Scientist: What surface does this minibinder cover on its target, the damage-inducible protein CinA from Pseudomonadota?

The target sequence is: MDNLVDTLSKALLKKELRLVTAESCTGGMISMAITERAGSSAVFDRGFVTYSNTAKQDHLNVSPNILNHYGAVSMQCADAMALGALENSKADIAVSVTGIAGPGGSDKKPIGLVYIGIAVTGREPQVTECHFSGERSEVRKQACEKSLTLLIETTLTI

The starting binder is: SREKERQLREARERFEAASGGSPRFRRLAERILALDAAGELSADDEDELWDLFAELSPADQERLYAALREIAAALRSYFYFRVYRFLIFRAADQ

Computed backbone of the complex, before any changes:
């Protein structure tokens, strides 16, 4: 975790970019990890913790049609969350996370299913479908680590 | 604002360039521009945009997708990306 955050922060600083987060199942873990580093205000604009569907609509402009048709745990919702985070912030790059950390799940949306969206100003969003193992805290930790990894990879392409 | 007016003019010019003279394309483009100007995109607005989009020929649909992506990139506008993504998702359900 600390190595990923350090790498990401240095990449963002070098590129003069600011990050926004839109977290659901991770509950603020990404924001907390980033802000643990001193001087994080240079690279971190803000975080949204949109745990309910109403919060996704109110704060991130996620369409009720997306939530009704695909649900909150979907590629379409992760896409909309990342775009909404960019629109409602001063950031240049956004990460969104929505998924099933457990203990409940279903056959179609099992525990460990997580969608991670990355949006960069001026580019189409990209969403990664992930299937993490373990129980609730293990799924959330893996989702956080994967999010940081994808952010590093994306930041290097800017 | 002057920047918003400039962005709307540029978006309008790009839609017109992509229209191919199609009245249905232009009608949809004008509705999208009106929604951008108003700063609104409700669920009812999305349904209206879809109904207009679904009436376009496949060739005009592809031209509209391209125009939305180009406008979103050129203006750094999240609104046009949101419209583009919504239409793509809705079309995939058909």
């Amino acid at each position: 975790m600390d190595n990923l955050v350090d790498t990401l922060s240095k990449a963002l600083l070098k590129k003069e970019l600011r990050l926004v987060t839109a977290e659901s199942c991770t509950g603020g873990m990404i924001s907390m990890a980033i802000t643990e580093r001193a001087g994080s205000s240079a690279v971190f604009d803000r975080g949204f913790v949109t745990y309910s569907n109403t919060a996704k609509q109110d704060h991130l402009n996620v369409s009720p049609n997306i939530l009704n048709h695909y649900g909150a745990v979907s590629m379409q919702c992760a896409d909309a969350m990342a775009l909404g985070a960019l629109e409602n912030s001063k950031a240049d790059i956004a990460v969104s996370v929505t998924g099933i950390a457990g203990p409940g799940g279903s056959d179609k949306k099992p525990i460990g299913l997580v969608y991670i969206g990355i949006a960069v100003t001026g580019r189409e969003p990209q969403v990664t479908e992930c299937h993490f193992s373990g129980e609730r805290s293990e799924v959330r930790k893996q989702a956080c680590e994967k999010s940081l990894t994808l952010l590093i990879e994306t930041t290097l392409t800017i | 604002s002057r920047e918003k007016e400039r962005q709307l003019r540029e978006a309008r010019e790009r839609f017109e360039a992509a229209s191919g003279g199609s009245p249905r394309f232009r009608r949809l483009a004008e509705r999208i521009l009106a929604l951008d100007a108003a700063g609104e995109l409700s669920a009812d607005d999305e349904d209206e945009l879809w109904d207009l989009f679904a009436e376009l020929s496949p060739a005009d649909q592809e031209r509209l997708y391209a125009a939305l992506r180009e406008i979103a990139a050129a203006l750094r506008s999240y609104f046009y990306f949101r419209v583009y993504r919504f239409l793509i998702f809705r079309a995939a359900d058909q």

Colleague: It covers helices and loops, including a polar patch at Ser63 and Asn65, packing surfaces at Tyr70, Leu83 and Leu86, the acids Asp79 and Glu87, and a loop around Glu124. The binder's third helix meets the polar patch, while its fifth supplies most other contacts. All structures and binding outcomes here are predictions, with no measurements behind them.

Scientist: What happens with aspartate in place of the binder's Arg76?

Colleague: Predicted affinity falls sharply. This loop arginine rests against target Thr121, and the mutant has no reliable docked arrangement. Adding negative charge near an acidic surface may be unfavorable.

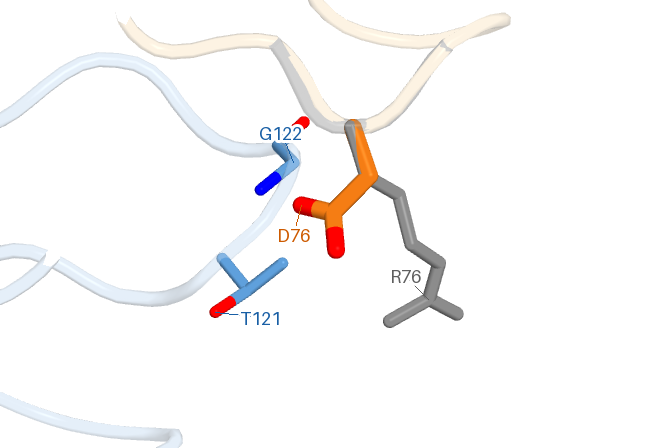
Aspartate (orange) in place of Arg76 (gray), overlaid on the earlier pose, with target Thr121 and Gly122 (blue). In every panel, a dashed line is a polar contact in that particular model; the text goes by what most predictions agree on, which may be fewer bonds.

Scientist: And threonine in place of Glu46, in the third helix?

Colleague: That mutant is far inferior by the score. Glutamate hydrogen-bonds to target Ser63 and Asn65, whereas with threonine the binder's placement is uncertain. Threonine is probably too short to reach both partners.

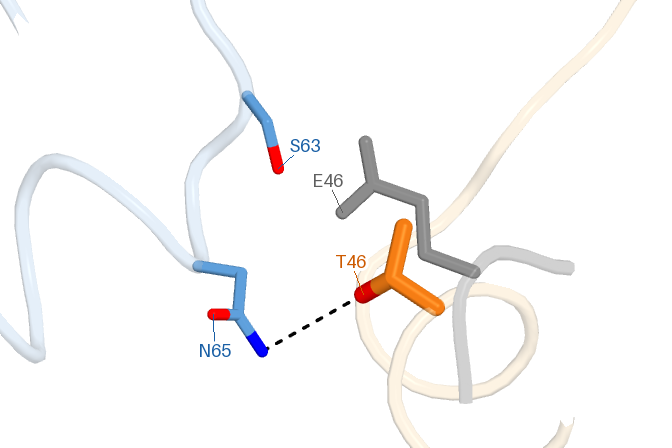
Threonine in place of Glu46, with target Ser63 and Asn65.

Scientist: What about proline in place of neighboring Asp47?

Colleague: The predicted effect is strongly negative. Aspartate hydrogen-bonds to target Asn65, and no convincing complex emerges with proline. It lacks the carboxylate and may also distort the helix.

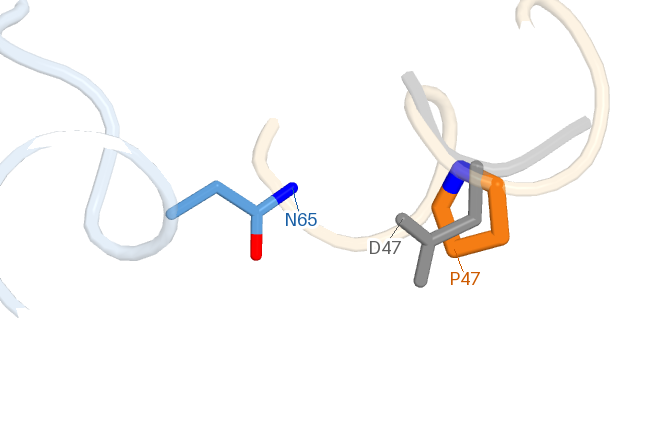
Proline in place of Asp47, overlaid on the earlier pose, with target Asn65.

Scientist: In the fifth helix, how does arginine in place of Phe81 fare?

Colleague: Predicted affinity falls, so the starting design remains the incumbent, our best so far. Phenylalanine lies against target Leu83, Gly122, Arg123 and Glu124. Arginine trades that packing for a hydrogen bond to the Arg123 backbone, apparently too little compensation.

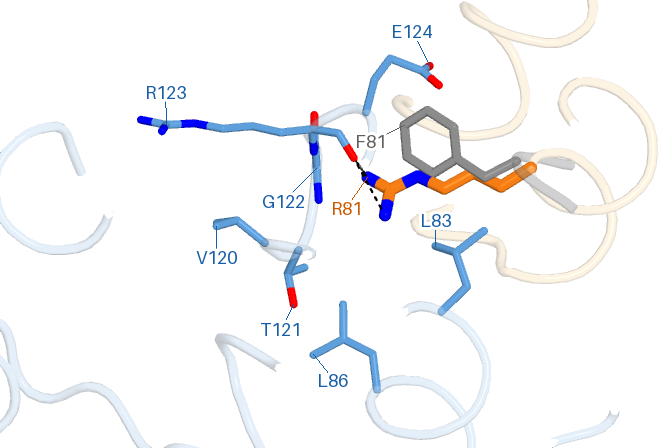
Arginine in place of Phe81, with target Leu83, Leu86 and Val120 through Glu124.

Scientist: And tyrosine in place of Phe86, in the same helix?

Colleague: Predicted affinity rises sharply, and this mutant becomes the incumbent. Phenylalanine has no persistent target contact, but tyrosine both touches and hydrogen-bonds to target Asn65. Its hydroxyl plausibly ties this helix to the polar patch, though contacts also shift elsewhere, with binder Tyr84 gaining a hydrogen bond to target Glu124.

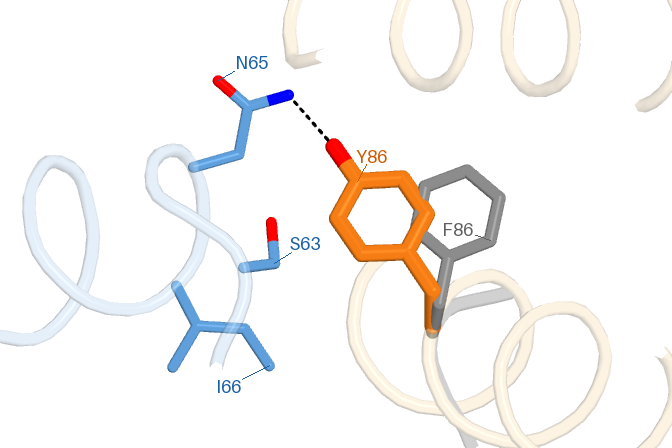
Tyrosine in place of Phe86, with target Ser63, Asn65 and Ile66.

Scientist: With Tyr86 carried forward, what does threonine in place of Glu46 do?

Colleague: The predicted effect is again strongly negative. Without glutamate's bonds to target Ser63 and Asn65, the binder finds no dependable position. Tyr86 apparently cannot stand in for them.

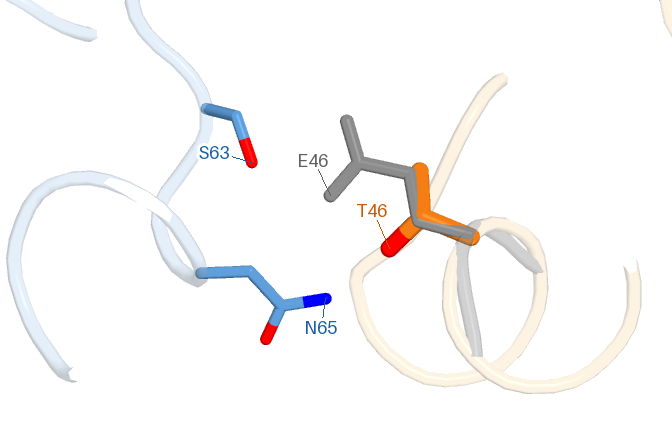
Threonine in place of Glu46, overlaid on the earlier pose, with target Ser63 and Asn65.

Scientist: How about glutamine in place of Ala43, in the third helix?

Colleague: It is inferior by the score. Glutamine keeps alanine's backbone hydrogen bond to target Asn65, adds packing against Pro64 and Asn65, and bonds to Asn68. Those added contacts leave the decline unexplained.

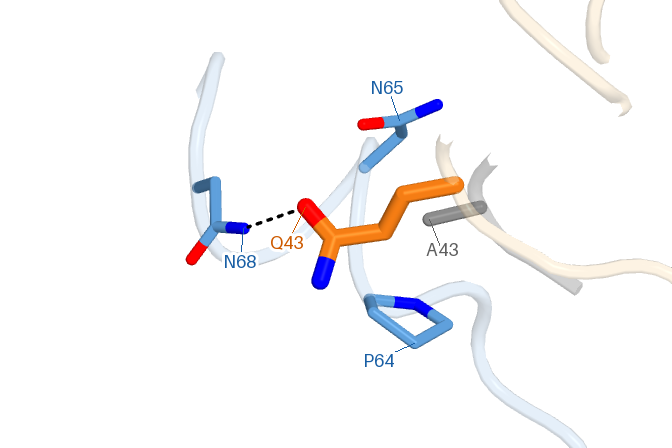
Glutamine in place of Ala43, with target Pro64, Asn65 and Asn68.

Scientist: What about lysine in place of Arg85, in the fifth helix?

Colleague: Predicted affinity falls steeply. Arginine forms salt bridges with target Asp79 and Glu124 and touches Pro125, while the lysine mutant cannot be placed with confidence. The charge is unchanged, so arginine's reach and broad, forked tip probably matter for joining both acids.

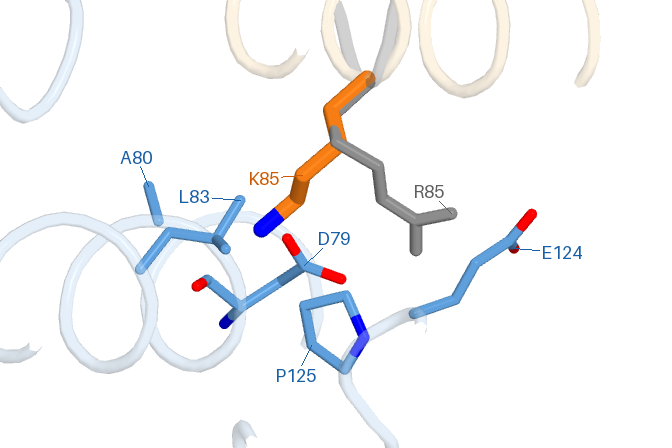
Lysine in place of Arg85, overlaid on the earlier pose, with target Asp79, Glu124 and Pro125.

Scientist: And histidine in place of Ala43?

Colleague: By the score, it is far inferior. Alanine's backbone bonds to target Asn65, but histidine leaves the docking unresolved. Its ring may crowd that close approach.

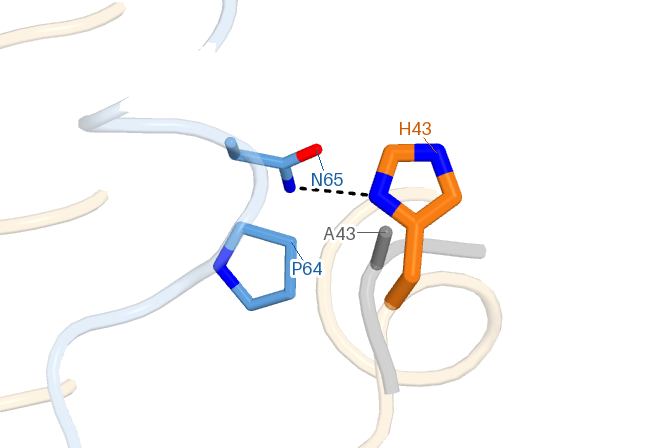
Histidine in place of Ala43, with target Pro64 and Asn65.

Scientist: What does asparagine in place of Tyr86 do?

Colleague: The swap has a large negative predicted effect. Tyrosine's packing and hydrogen bond with target Asn65 disappear, and asparagine only grazes Ile66. A polar group seems insufficient without the ring's reach.

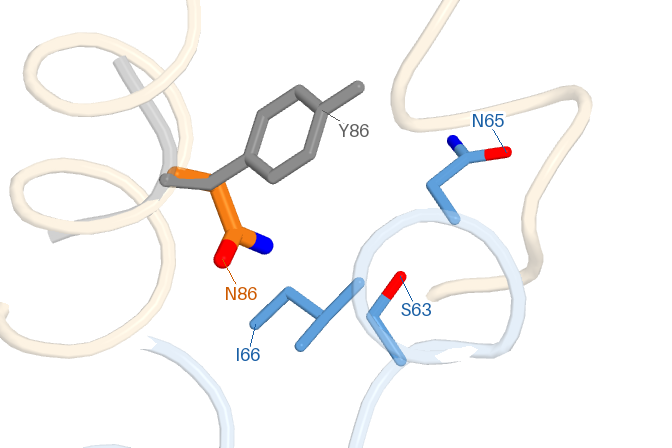
Asparagine in place of Tyr86, with target Ser63, Asn65 and Ile66.

Scientist: And leucine in place of Tyr78, early in the fifth helix?

Colleague: Predicted affinity falls a long way. Both side chains touch target Leu86 and Glu87, but binder Phe81 loses target Leu83, Arg85 loses its bridge to target Glu124, and Tyr86 its bond to target Asn65. Despite some gains along the target loop, the helix may sit less favorably.

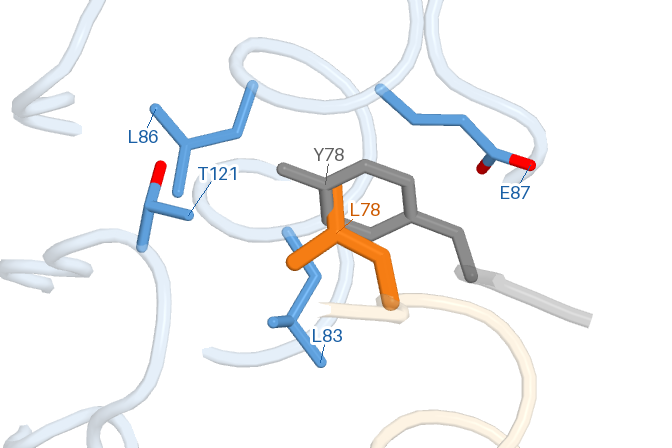
Leucine in place of Tyr78, with target Leu83, Leu86, Glu87 and Thr121.

Scientist: How does leucine in place of Ala43 fare?

Colleague: It is far inferior by the score. No trustworthy complex appears, leaving the backbone bond to target Asn65 in doubt. Alanine outranks all three larger residues, suggesting limited room, with flexible, polar glutamine the least disruptive.

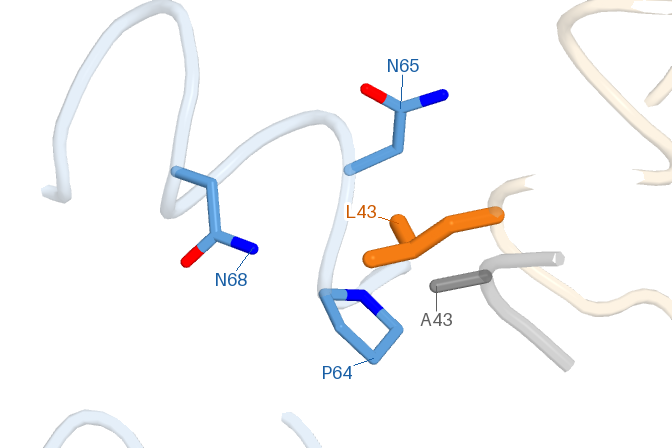
Leucine in place of Ala43, with target Pro64, Asn65 and Asn68.

Scientist: What about threonine in place of Tyr86?

Colleague: The predicted effect is negative. Threonine gives up tyrosine's hold on target Asn65 and finds no lasting partner, while binder Tyr84 loses target Glu124. Again, a short side chain seems unable to span the gap.

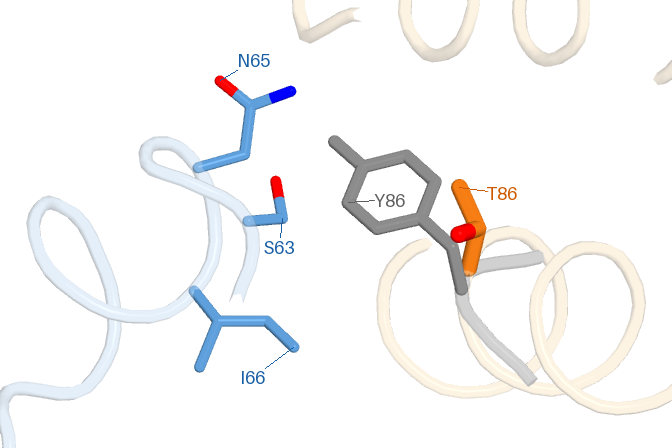
Threonine in place of Tyr86, with target Ser63, Asn65 and Ile66.

Scientist: And threonine in place of Tyr78?

Colleague: This mutant is superior by the score and becomes the incumbent. Threonine keeps contact with target Glu87 but not Leu86. Binder Arg76 now meets target Thr121 and Gly122, and binder Phe81 also reaches Gly122. Leucine brings similar gains, so threonine's advantage may lie in sparing the bonds made by binder Arg85 and Tyr86.

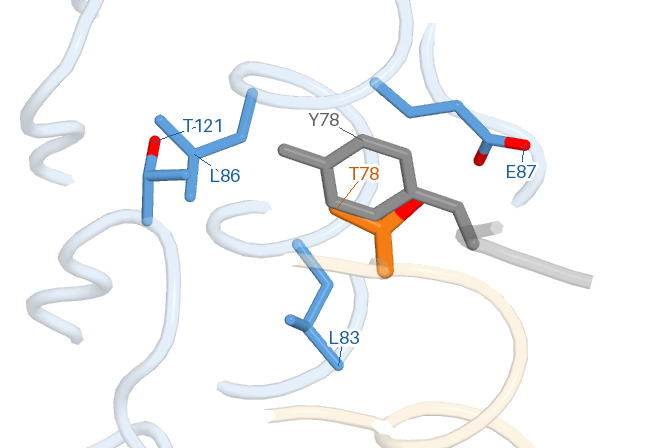
Threonine in place of Tyr78, with target Leu83, Leu86, Glu87 and Thr121.

Scientist: Keeping Thr78 and Tyr86, what about arginine in place of Phe89, farther along that helix?

Colleague: Predicted affinity falls sharply. Phenylalanine lies against target Tyr70, Gln76 and Asp79, and its backbone bonds to Tyr70. With arginine, no clear binding mode emerges, perhaps because a flexible, charged chain cannot reproduce the ring's packing.

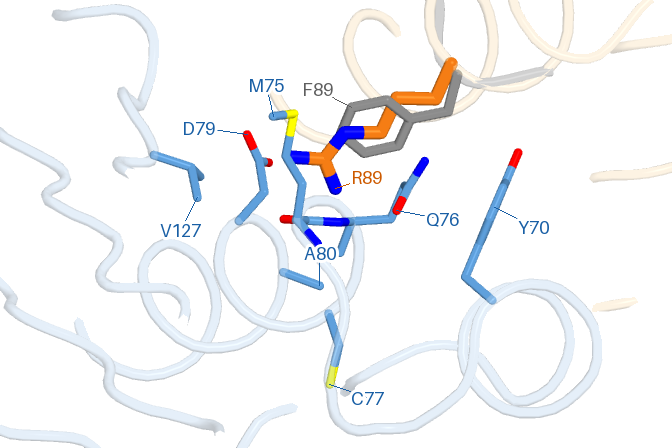
Arginine in place of Phe89, overlaid on the earlier pose, with target Tyr70, Gln76 and Asp79.

Scientist: What happens with leucine in place of Arg76?

Colleague: Its predicted effect is negative. Leucine retains target Thr121 but loses Gly122, and binder Arg85 loses its bridge to target Glu124. Together with the aspartate result, this suggests that arginine's length or charge helps here.

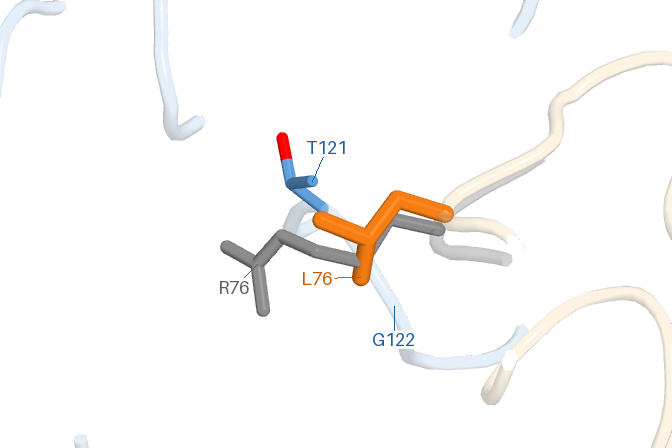
Leucine in place of Arg76, with target Thr121 and Gly122.

Scientist: And valine in place of Phe81?

Colleague: By the score, that mutant is far inferior. Valine still touches target Leu83, Gly122 and Pro125 but misses Arg123 and Glu124, and binder Asp93 loses its bond to target Tyr70. Since arginine also ranks lower, the broad aromatic face probably matters.

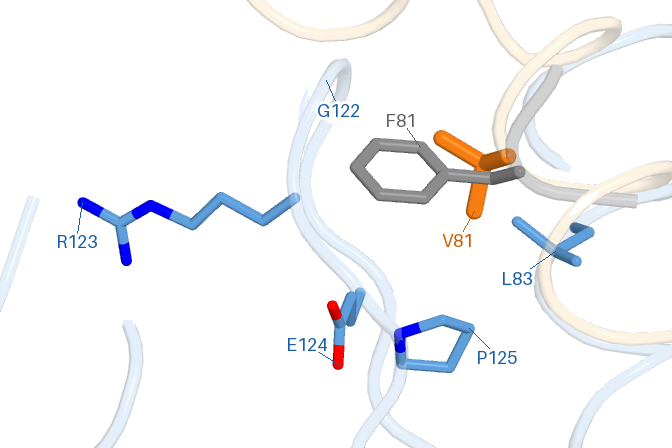
Valine in place of Phe81, with target Leu83 and Gly122 through Pro125.

Scientist: How about leucine in place of Tyr84, also in the fifth helix?

Colleague: Predicted affinity rises, making this the incumbent. Leucine rests against target Glu124 as tyrosine does, and Arg69, in the binder's fourth helix, regains its salt bridge to that acid. The smaller side chain may give the arginine room.

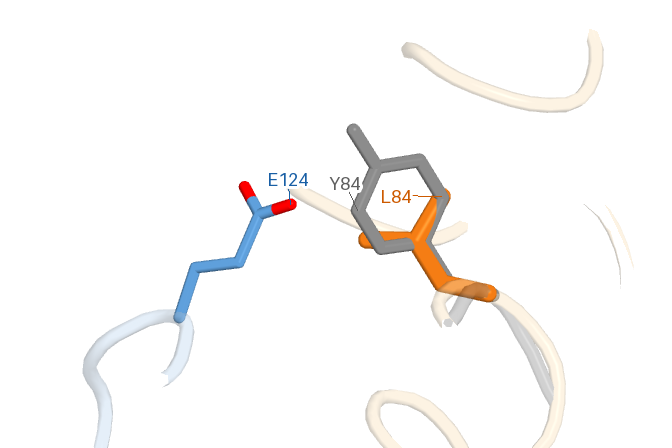
Leucine in place of Tyr84, with target Glu124.

Scientist: Which design ranks highest overall?

Colleague: The one carrying Thr78, Leu84 and Tyr86. It is far superior to the start by the score, and its interface is confidently predicted.

Its sequence is: SREKERQLREARERFEAASGGSPRFRRLAERILALDAAGELSADDEDELWDLFAELSPADQERLYAALREIAAALRSTFYFRVLRYLIFRAADQ

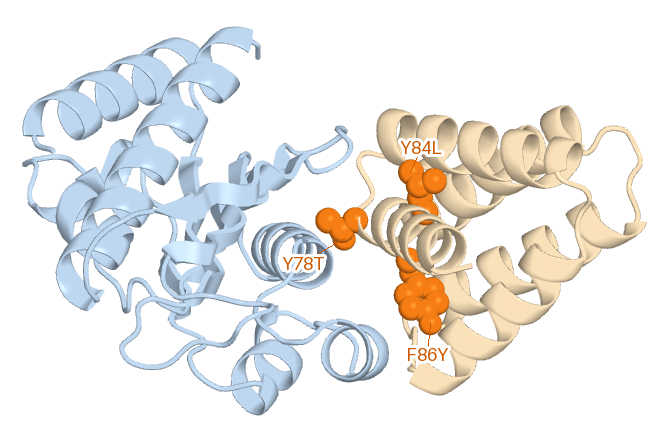
The whole final complex, with the target pale blue, the binder pale orange and side chains that differ from the start as orange spheres.

Scientist: So what does this target want from a binder?

Colleague: The predictions favor surrounding target Asn65 with hydrogen bonds from binder Glu46, Asp47, Tyr86 and the backbone of a small Ala43. They favor aromatic rings at binder positions 81 and 89, against target Leu83 and Tyr70 respectively, and arginine at 85 to bridge target Asp79 and Glu124. Around these, the binder does best with arginine at 76, threonine at 78 and leucine at 84. Binder Arg69, Arg82 and Asp93 also make polar contacts, though no swap tests them.

The predictions argue against bulk at binder position 43, proline at 47, leucine at 78, shorter side chains at 46, 76 or 86, and losing either ring at 81 or 89. Even lysine at 85 is disfavored, which suggests that shape and reach must fit as well as charge.